# Fitting a nanobody to an immunity protein 43 domain

How can one binder satisfy a surface that mixes greasy side chains, charges and backbone groups needing hydrogen bonds? That is the problem posed by this site on an immunity protein 43 domain-containing protein from Parabacteroides distasonis, where helical isoleucines lie near a loop arginine and a strand lysine. All structures and changes in binding here come from computational modelling, not from measurement.

Target sequence: MNGGIVDLDFIDDERNKEFWSWYLTDCIKTACSDDRLPYPASTSKVTPSAKYIPYRTQLNLWKDDEKCCAYVNSIKEILAKMVAYAQWSKCDFYCYTVENTSYTKIYYYRGNEPVQFRLGINVTIHLSGKIEKLKDLMYSLCPQEGAFYLCKITIDKGNNMDIRFGYDTRYEELKKVFRDSDFSEDFSKYPRAEKFIPDWLADILKRKRISF

Starting nanobody: QVQLQESGGGLVQAGGSLRLSCAASGRTDSIDEMGWFRKAPGKEREFVAAIGWKNGQPYYADSVKGRFAFSRDNAKNTVYLQMNSLKPEDTAVYYCVADVYDPDDDGDEITALYWGQGTQVTVSS

Structure prediction before any mutation:
């Protein structure tokens, strides 16, 4: 038993091992029986922007921050357990988070074709909660740069991780999930210096009469 | 798209019972799962229970297993959390959450989370 390694993590807690075993068993049955849609190489249409936005120093700084690394490693461990238990070659995890709303996708691979995998609500919220904490921490490292809206994590069966953050893209199909008010509320919590505000966000803020 | 309204919170003595309700409205045909989470001051948000919308199968956190029962009333788009044998450590704001499955025309499955505003449960010694 590996008690006490990760504090405050519900899913990583030994007290929840029975739940994890049951949940992963059920998820595998569902994935094997479902006719899943293919993973689109580019699933999202974006509104083009002419504005140049500088590189964010927080993308380097988080790698040296102990708390950021702890949350990233905690997420990595959960995804790696899923890959190992289900014998996938890798998975892609997407978490979009804008203020009070989140949206997640996860895809797994056994060959070259991704299959979308549905997480249960408890695992979804556990992972998105860790991403929300990471968002807060990364923002605090350099607040003028704003906070990310998207975290994408890829884990392969060799336990190699790739992690990406998105700040400035608004995906057209996600307008069903994230409304203009979600972005203006997110900006009030995580303000950005003007040079980091994409044109579409500036338009939202102007319509909402929010100074920036 | 989905609106959630919790009710049934309140003050109760240890060992007592409460029944929380969560009424769903809007695009309720797109709900995949419903859940209850709780937040106590100074603690992280904690999973309590979930239920599959289609299969009606509940599952629970170990800390509430055997004491709480989660059920759905299909006729009313309402879910209930029956909380028995309450303890002071059950004191928290309880949130209803819906995991909405919304397939896209371009073939993506989209899952979004919708939260209620919360209802306070206080268990006194």
């Amino acid at each position: 038993m590996n008690g006490g390694i990760v504090d405050l993590d519900f899913i990583d807690d030994e007290r929840n091992k029975e739940f994890w075993s049951w949940y992963l068993t059920d998820c595998i049955k569902t994935a094997c029986s479902d006719d899943r849609l293919p993973y689109p190489a580019s699933t999202s249409k974006v509104t083009p922007s002419a504005k140049y936005i500088p590189y964010r120093t927080q993308l380097n700084l988080w790698k040296d921050d102990e708390k950021c690394c702890a949350y990233v490693n905690s997420i990595k461990e959960i995804l790696a357990k899923m890959v190992a238990y289900a014998q996938w070659s890798k998975c892609d995890f997407y978490c979009y988070t804008v203020e009070n709303t989140s949206y997640t996708k996860i895809y797994y691979y056994r060959g070259n074709e991704p299959v979308q995998f549905r997480l249960g609500i408890n695992v979804t919220i556990h992972l998105s909660g860790k991403i929300e904490k990471l968002k807060d921490l990364m923002y605090s490292l350099c607040p003028q740069e704003g906070a990310f809206y998207l975290c994408k994590i890829t884990i392969d069966k060799g336990n190699n991780m790739d992690i990406r953050f998105g700040y400035d893209t608004r995906y057209e199909e996600l307008k069903k999930v994230f409304r203009d008010s979600d972005f203006s509320e997110d900006f009030s919590k995580y303000p950005r210096a003007e040079k980091f505000i994409p044109d579409w966000l500036a338009d939202i803020l102007k319509r909402k009469r929010i100074s920036f | 798209q989905v609106q959630l309204q919790e009710s049934g919170g309140g003050l109760v003595q240890a060992g007592g019972s409460l029944r929380l309700s969560c009424a769903a409205s809007g695009r309720t045909d797109s709900i995949d799962e419903m859940g209850w989470f709780r937040k106590a001051p100074g603690k992280e948000r904690e999973f309590v229970a979930a239920i599959g919308w289609k299969n009606g199968q509940p599952y629970y956190a170990d800390s509430v297993k055997g004491r709480f029962a989660f059920s759905r009333d299909n006729a009313k788009n309402t879910v209930y959390l029956q909380m028995n044998s309450l303890k002071p450590e059950d004191t928290a704001v309880y949130y209803c959450v819906a995991d909405v499955y919304d397939p896209d025309d371009d073939g993506d499955e989209i899952t979004a989370l919708y939260w209620g505003q919360g209802t306070q449960v206080t268990v006194s010694s």

Residues are numbered sequentially along each chain, without an antibody numbering scheme. Each mutant is built on and compared with the template, the best design so far. Substitutions are always in the nanobody, whose binding loops are CDR1, CDR2 and CDR3.

## Ala50Val, Gly107Lys and Leu113Phe

What if one CDR2 residue and two in CDR3 grow larger?

Result: The modelled interface deteriorates, and the mutant has no reliable placement. In the template, Ala50 grazes target Ile121 and Gly107 has no lasting partner. Leu113 pairs its backbone with target Ser102 and rests against target Thr124 and Ile125. A ring might crowd that spot, but any of the substitutions could be responsible.

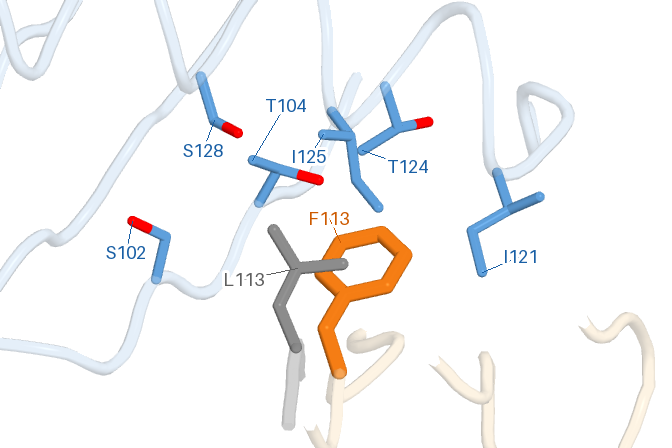
Leu113Phe near target Ser102, Thr124 and Ile125, with the old side chain gray, the new one orange and target residues blue. The close-ups each come from a single predicted structure, whose polar contacts are dashed; the text goes by what most predictions agree on, which may be fewer bonds.

## Asp32Tyr, Glu33His and Gly107Gln

Can aromatic rings replace two CDR1 acids while Gly107 becomes glutamine?

Result: The predicted effect is strongly negative, with no trustworthy binding arrangement. Asp32 forms a salt bridge with target Arg118, and Glu33 hydrogen-bonds to the backbone of target Ile121. Removing both carboxylates may cost an anchor, though their roles are not separated here.

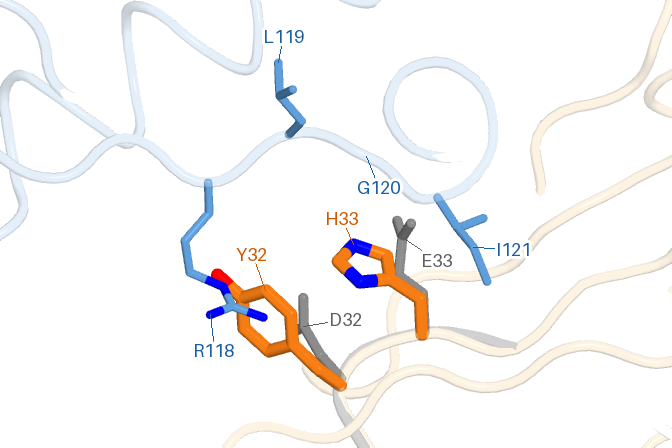
Glu33His and Asp32Tyr, overlaid on the template's pose, near target Arg118 and Ile121.

## Glu33Arg

What does reversing this CDR1 charge do?

Result: The modelled interface deteriorates sharply, and the nanobody cannot be placed with confidence. Glu33 both lies against target Ile121 and bonds to its backbone. Glutamate accepts hydrogen bonds whereas arginine donates them, so the new side chain probably cannot take over that job.

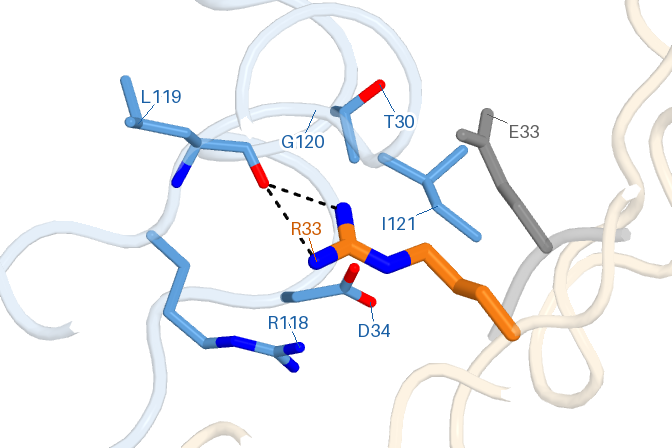
Glu33Arg near target Asp34, Arg118 and Ile121.

## Ala50Pro and Ala112Asp

How do proline in CDR2 and aspartate in CDR3 compare with alanines?

Result: The predicted effect is strongly negative, leaving the pose uncertain. Ala50 only brushes target Ile121, while Ala112 sits against target Val177. Proline could distort the backbone, or a charge could be unwelcome beside valine.

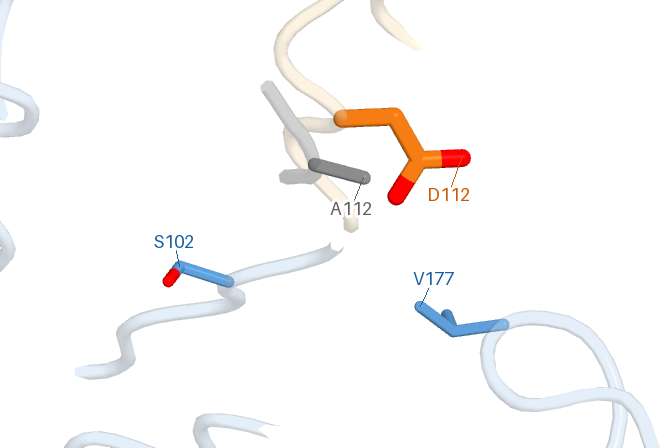
Ala112Asp near target Ser102 and Val177.

## Met34Asp, Tyr101Trp and Gly107Ala

What follows from an acid in CDR1 and two enlargements in CDR3?

Result: The modelled interface deteriorates, and no dependable pose emerges. Tyr101 leans on target Arg118, while Met34 hardly reaches target Ile121. Position 34 usually faces a nanobody's core, so a charge there might disturb the fold.

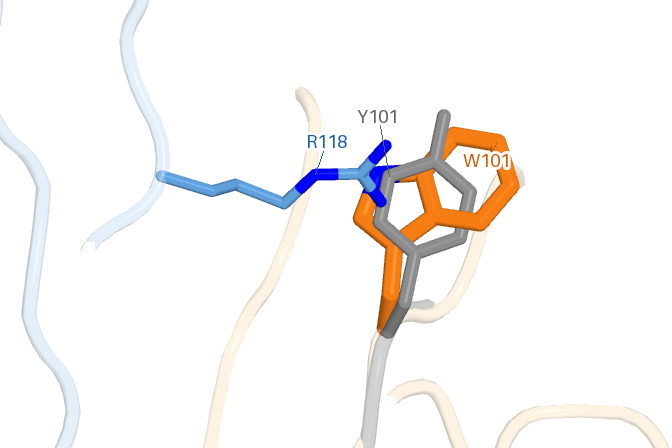
Tyr101Trp beside target Arg118.

## Gly35Glu, Ala98Asp and Thr111Val

Can two small residues become acids while a CDR3 threonine loses its hydroxyl?

Result: Together they have a strongly negative predicted effect, with no settled pose. Gly35 in CDR1 and Ala98 in CDR3 graze target Ile121, and Thr111 skims the target strand from Ser102 to Thr104. Burying the new charges is a plausible cost.

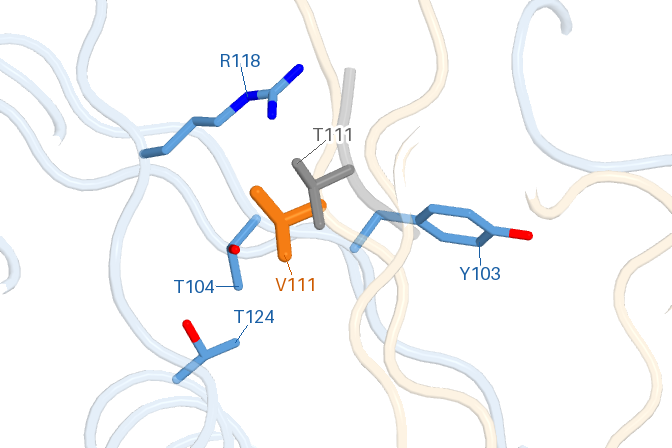
Thr111Val near target Tyr103, Thr104 and Thr124.

## Glu33Pro, Tyr59Val and Thr111Asn

What happens with one substitution in each loop?

Result: The modelled interface deteriorates greatly, and its geometry is uncertain. Proline cannot reproduce Glu33's side-chain bond to target Ile121, and valine lacks the ring that Tyr59 lays against target Trp22. Losing Glu33 may be enough, given how Glu33Arg fares.

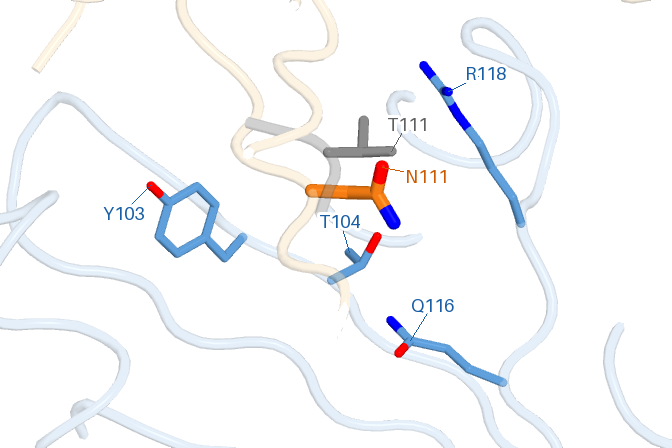
Thr111Asn near target Tyr103, Thr104 and Gln116.

## Ala98Arg

Is there room for arginine at the base of CDR3?

Result: The predicted effect is negative, and no convincing pose is found. Ala98 has little contact with target Ile121, so lost contacts explain little. A long, charged side chain may disrupt the loop's footing.

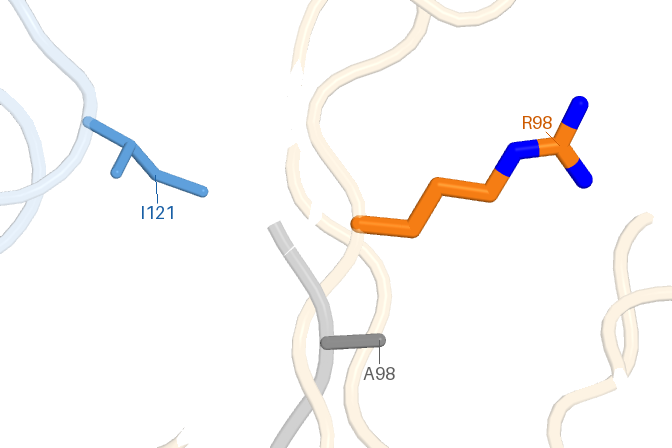
Ala98Arg near target Ile121.

## Gly35Phe, Asp104Asn and Ala112Trp

What about large rings in CDR1 and CDR3, with one acid neutralized?

Result: A large deterioration of the modelled interface follows, without a reliable pose. Gly35 and Asp104 only graze target Ile121 and Glu173, respectively, while Ala112 meets target Val177. Either ring could be too bulky.

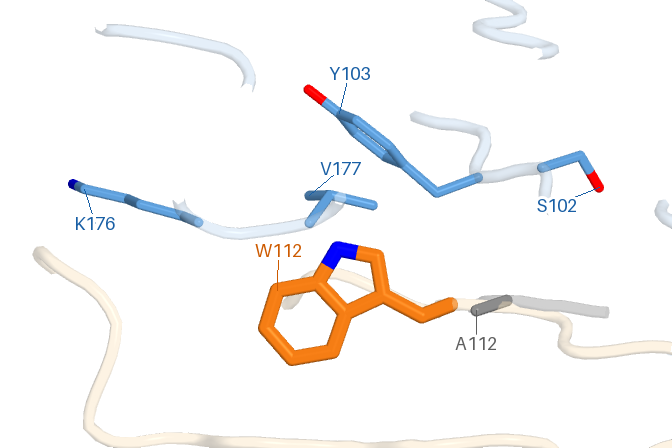
Ala112Trp near target Tyr103, Lys176 and Val177.

## Asp108Ser and Thr111Gln

What if CDR3 shortens one polar side chain and lengthens another?

Result: The modelled interface improves, and this mutant becomes the template. Asp108's salt bridge to target Lys105 and hydrogen bonds to target Thr43 and Tyr107 give way to a hydrogen bond from Ser108 to that lysine. Where Thr111 skimmed the strand, Gln111 pairs backbones with target Thr104 and hydrogen-bonds to target Thr104, Thr124 and the Leu119 backbone. Glutamine's reach and its amide, both donor and acceptor, may explain the gain, although neither substitution is tested alone.

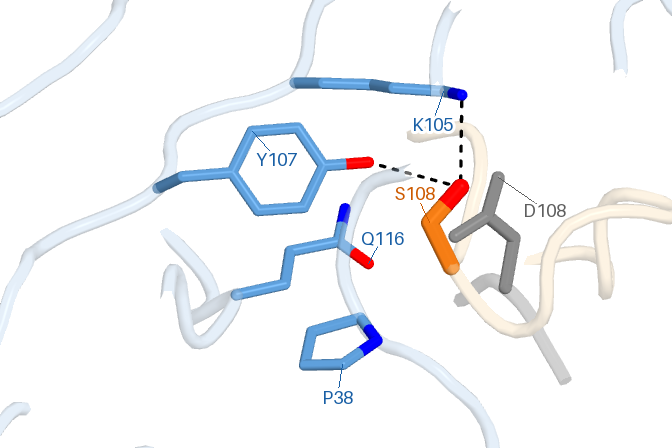
Asp108Ser near target Lys105 and Tyr107, with the old binder overlaid on the new pose.

## Asp106Met

Does a hydrophobic side chain suit this CDR3 position?

Result: The predicted effect is negative. Asp106 rests against target Pro40, whereas Met106 scarcely reaches target Thr43. The pose shifts, bringing nanobody Asp62 near the like-charged target Asp7. Methionine apparently finds no pocket to make up for the lost contact.

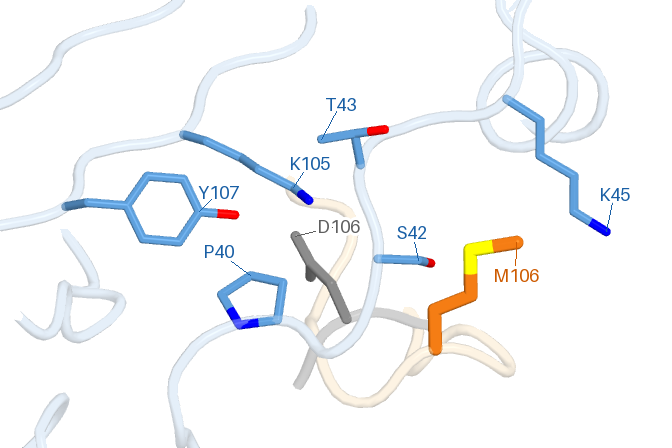
Asp106Met near target Pro40, Thr43 and Lys105.

## Asp104Lys and Asp106Met

What if a CDR3 charge reversal accompanies that methionine?

Result: The modelled interface deteriorates. In this template Asp104 forms a salt bridge with target Lys105, despite lying near target Glu173. Lys104 finds no stable partner, and Met106 only brushes target Lys176. The nanobody moves, and its Glu109 loses a salt bridge to target Arg118. Since methionine alone is unfavorable, the lysine's share is unclear.

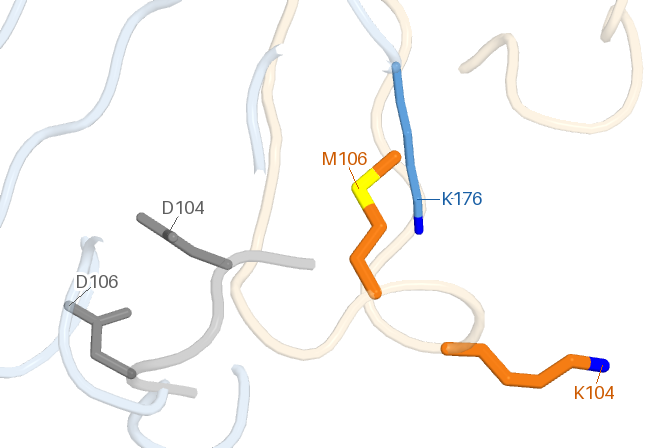
Asp104Lys and Asp106Met with target Lys176, the old binder overlaid on the new pose.

## Asp32Phe, Asp99Leu and Ala112Gln

Can acids in CDR1 and CDR3 turn hydrophobic while Ala112 becomes glutamine?

Result: The predicted effect is positive, and all three carry forward into the template. Phe32 lies against target Arg118 in place of a salt bridge. Leu99 covers target Gly120 as well as Ile121, which Asp99 already touched, plausibly a better match for a nonpolar patch. Gln112 has no consistent partner here. The pose also shifts, so credit belongs to the set.

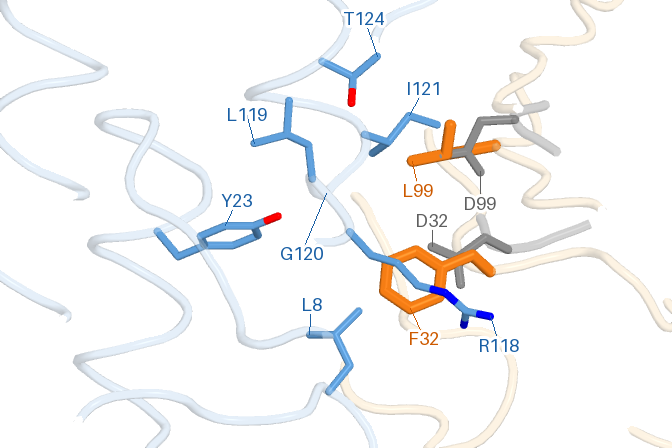
Asp32Phe and Asp99Leu near target Arg118, Gly120 and Ile121.

## Gln111Tyr

How does an aromatic ring compare with this CDR3 amide?

Result: The modelled interface deteriorates severely. Tyr111 lies along the target strand and bonds to its backbone at Ser102 and Tyr103, but Gln111's hydrogen bonds to target Thr104 and Thr124 disappear. The nanobody shifts, and its Asp104 and Ile110 lose their packing against target Lys176. Broader packing at position 111 seems a poor exchange for well-placed hydrogen bonds.

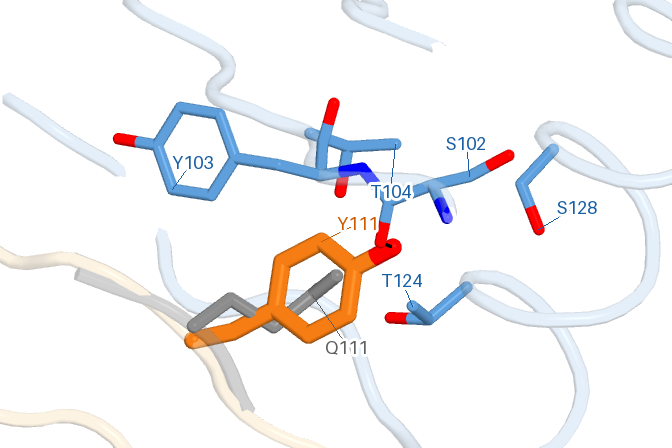
Gln111Tyr near target Ser102, Thr104 and Thr124, with the old binder overlaid on the new pose.

## Tyr59Arg

What does a positive charge do in CDR2?

Result: The modelled interface improves, making this mutant the template. Tyr59 by now only grazes target Trp20 and Ile121, whereas Arg59 reaches target Asp26 and forms a salt bridge. As the pose adjusts, nanobody Asp104 also gains a bridge to target Lys105. These charge pairs probably account for the benefit.

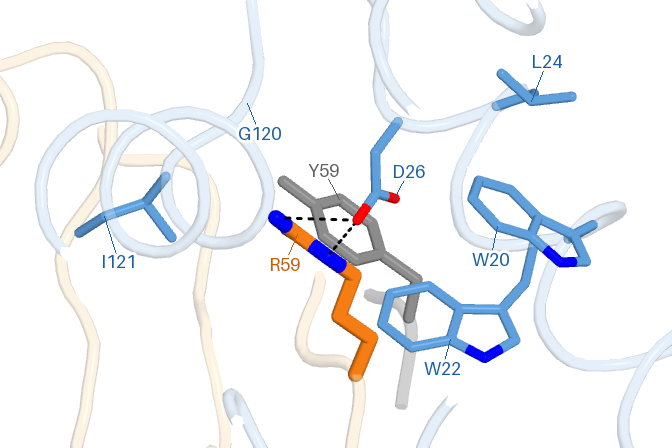
Tyr59Arg near target Trp20, Asp26 and Ile121.

## Gln57Ser, Asp106Gly and Ser108Asp

What if CDR2's Gln57 shrinks and a CDR3 acid moves two positions along?

Result: The predicted effect is strongly negative. Position 57 has no regular partner either way. Gly106 gives up Asp106's salt bridge to target Lys105 and hydrogen bond to target Tyr107. Asp108 bonds to target Tyr107 and the Ser42 backbone but loses serine's link to target Lys105. In the shifted pose, nanobody Asp104 also loses its bridge to target Lys176. Weaker engagement of these lysines is a likely cause.

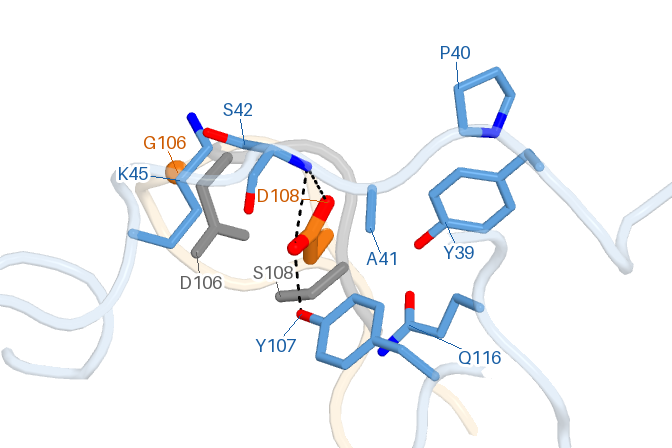
Asp106Gly and Ser108Asp near target Ser42 and Tyr107, with the old binder overlaid on the new pose.

## What this target wants

The best design carries Asp32Phe, Tyr59Arg, Asp99Leu, Asp108Ser, Thr111Gln and Ala112Gln. Its modelled interface is greatly improved over the start and is predicted with confidence.

Final nanobody: QVQLQESGGGLVQAGGSLRLSCAASGRTDSIFEMGWFRKAPGKEREFVAAIGWKNGQPRYADSVKGRFAFSRDNAKNTVYLQMNSLKPEDTAVYYCVALVYDPDDDGSEIQQLYWGQGTQVTVSS

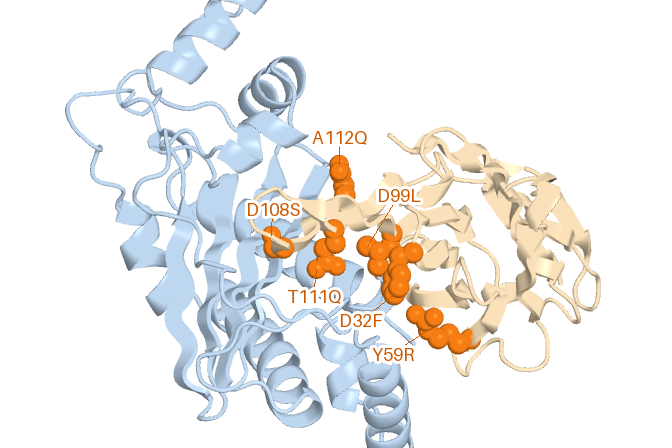
The final complex, with the target pale blue, the nanobody pale orange and side chains that differ from the start as orange spheres.

The predictions favor hydrophobic cover for target Ile121 and Ile125, supplied by nanobody Phe37, Val97, Leu99, Leu113 and Trp115. Around it they favor precise polar partners: Glu33 for the target Ile121 backbone, Gln111 for target Thr104 and Thr124, and Arg59 for target Asp26. Nanobody Asp104, Asp106 and Ser108 engage target Lys105, while Phe32, Tyr101 and Glu109 meet target Arg118.

Single substitutions in the models argue against arginine at nanobody position 33 or 98, methionine at 106 and tyrosine at 111. With less certainty, because they appear only in combinations, the predictions also disfavor bulk or charge at 35 and the loss of the acid at 104.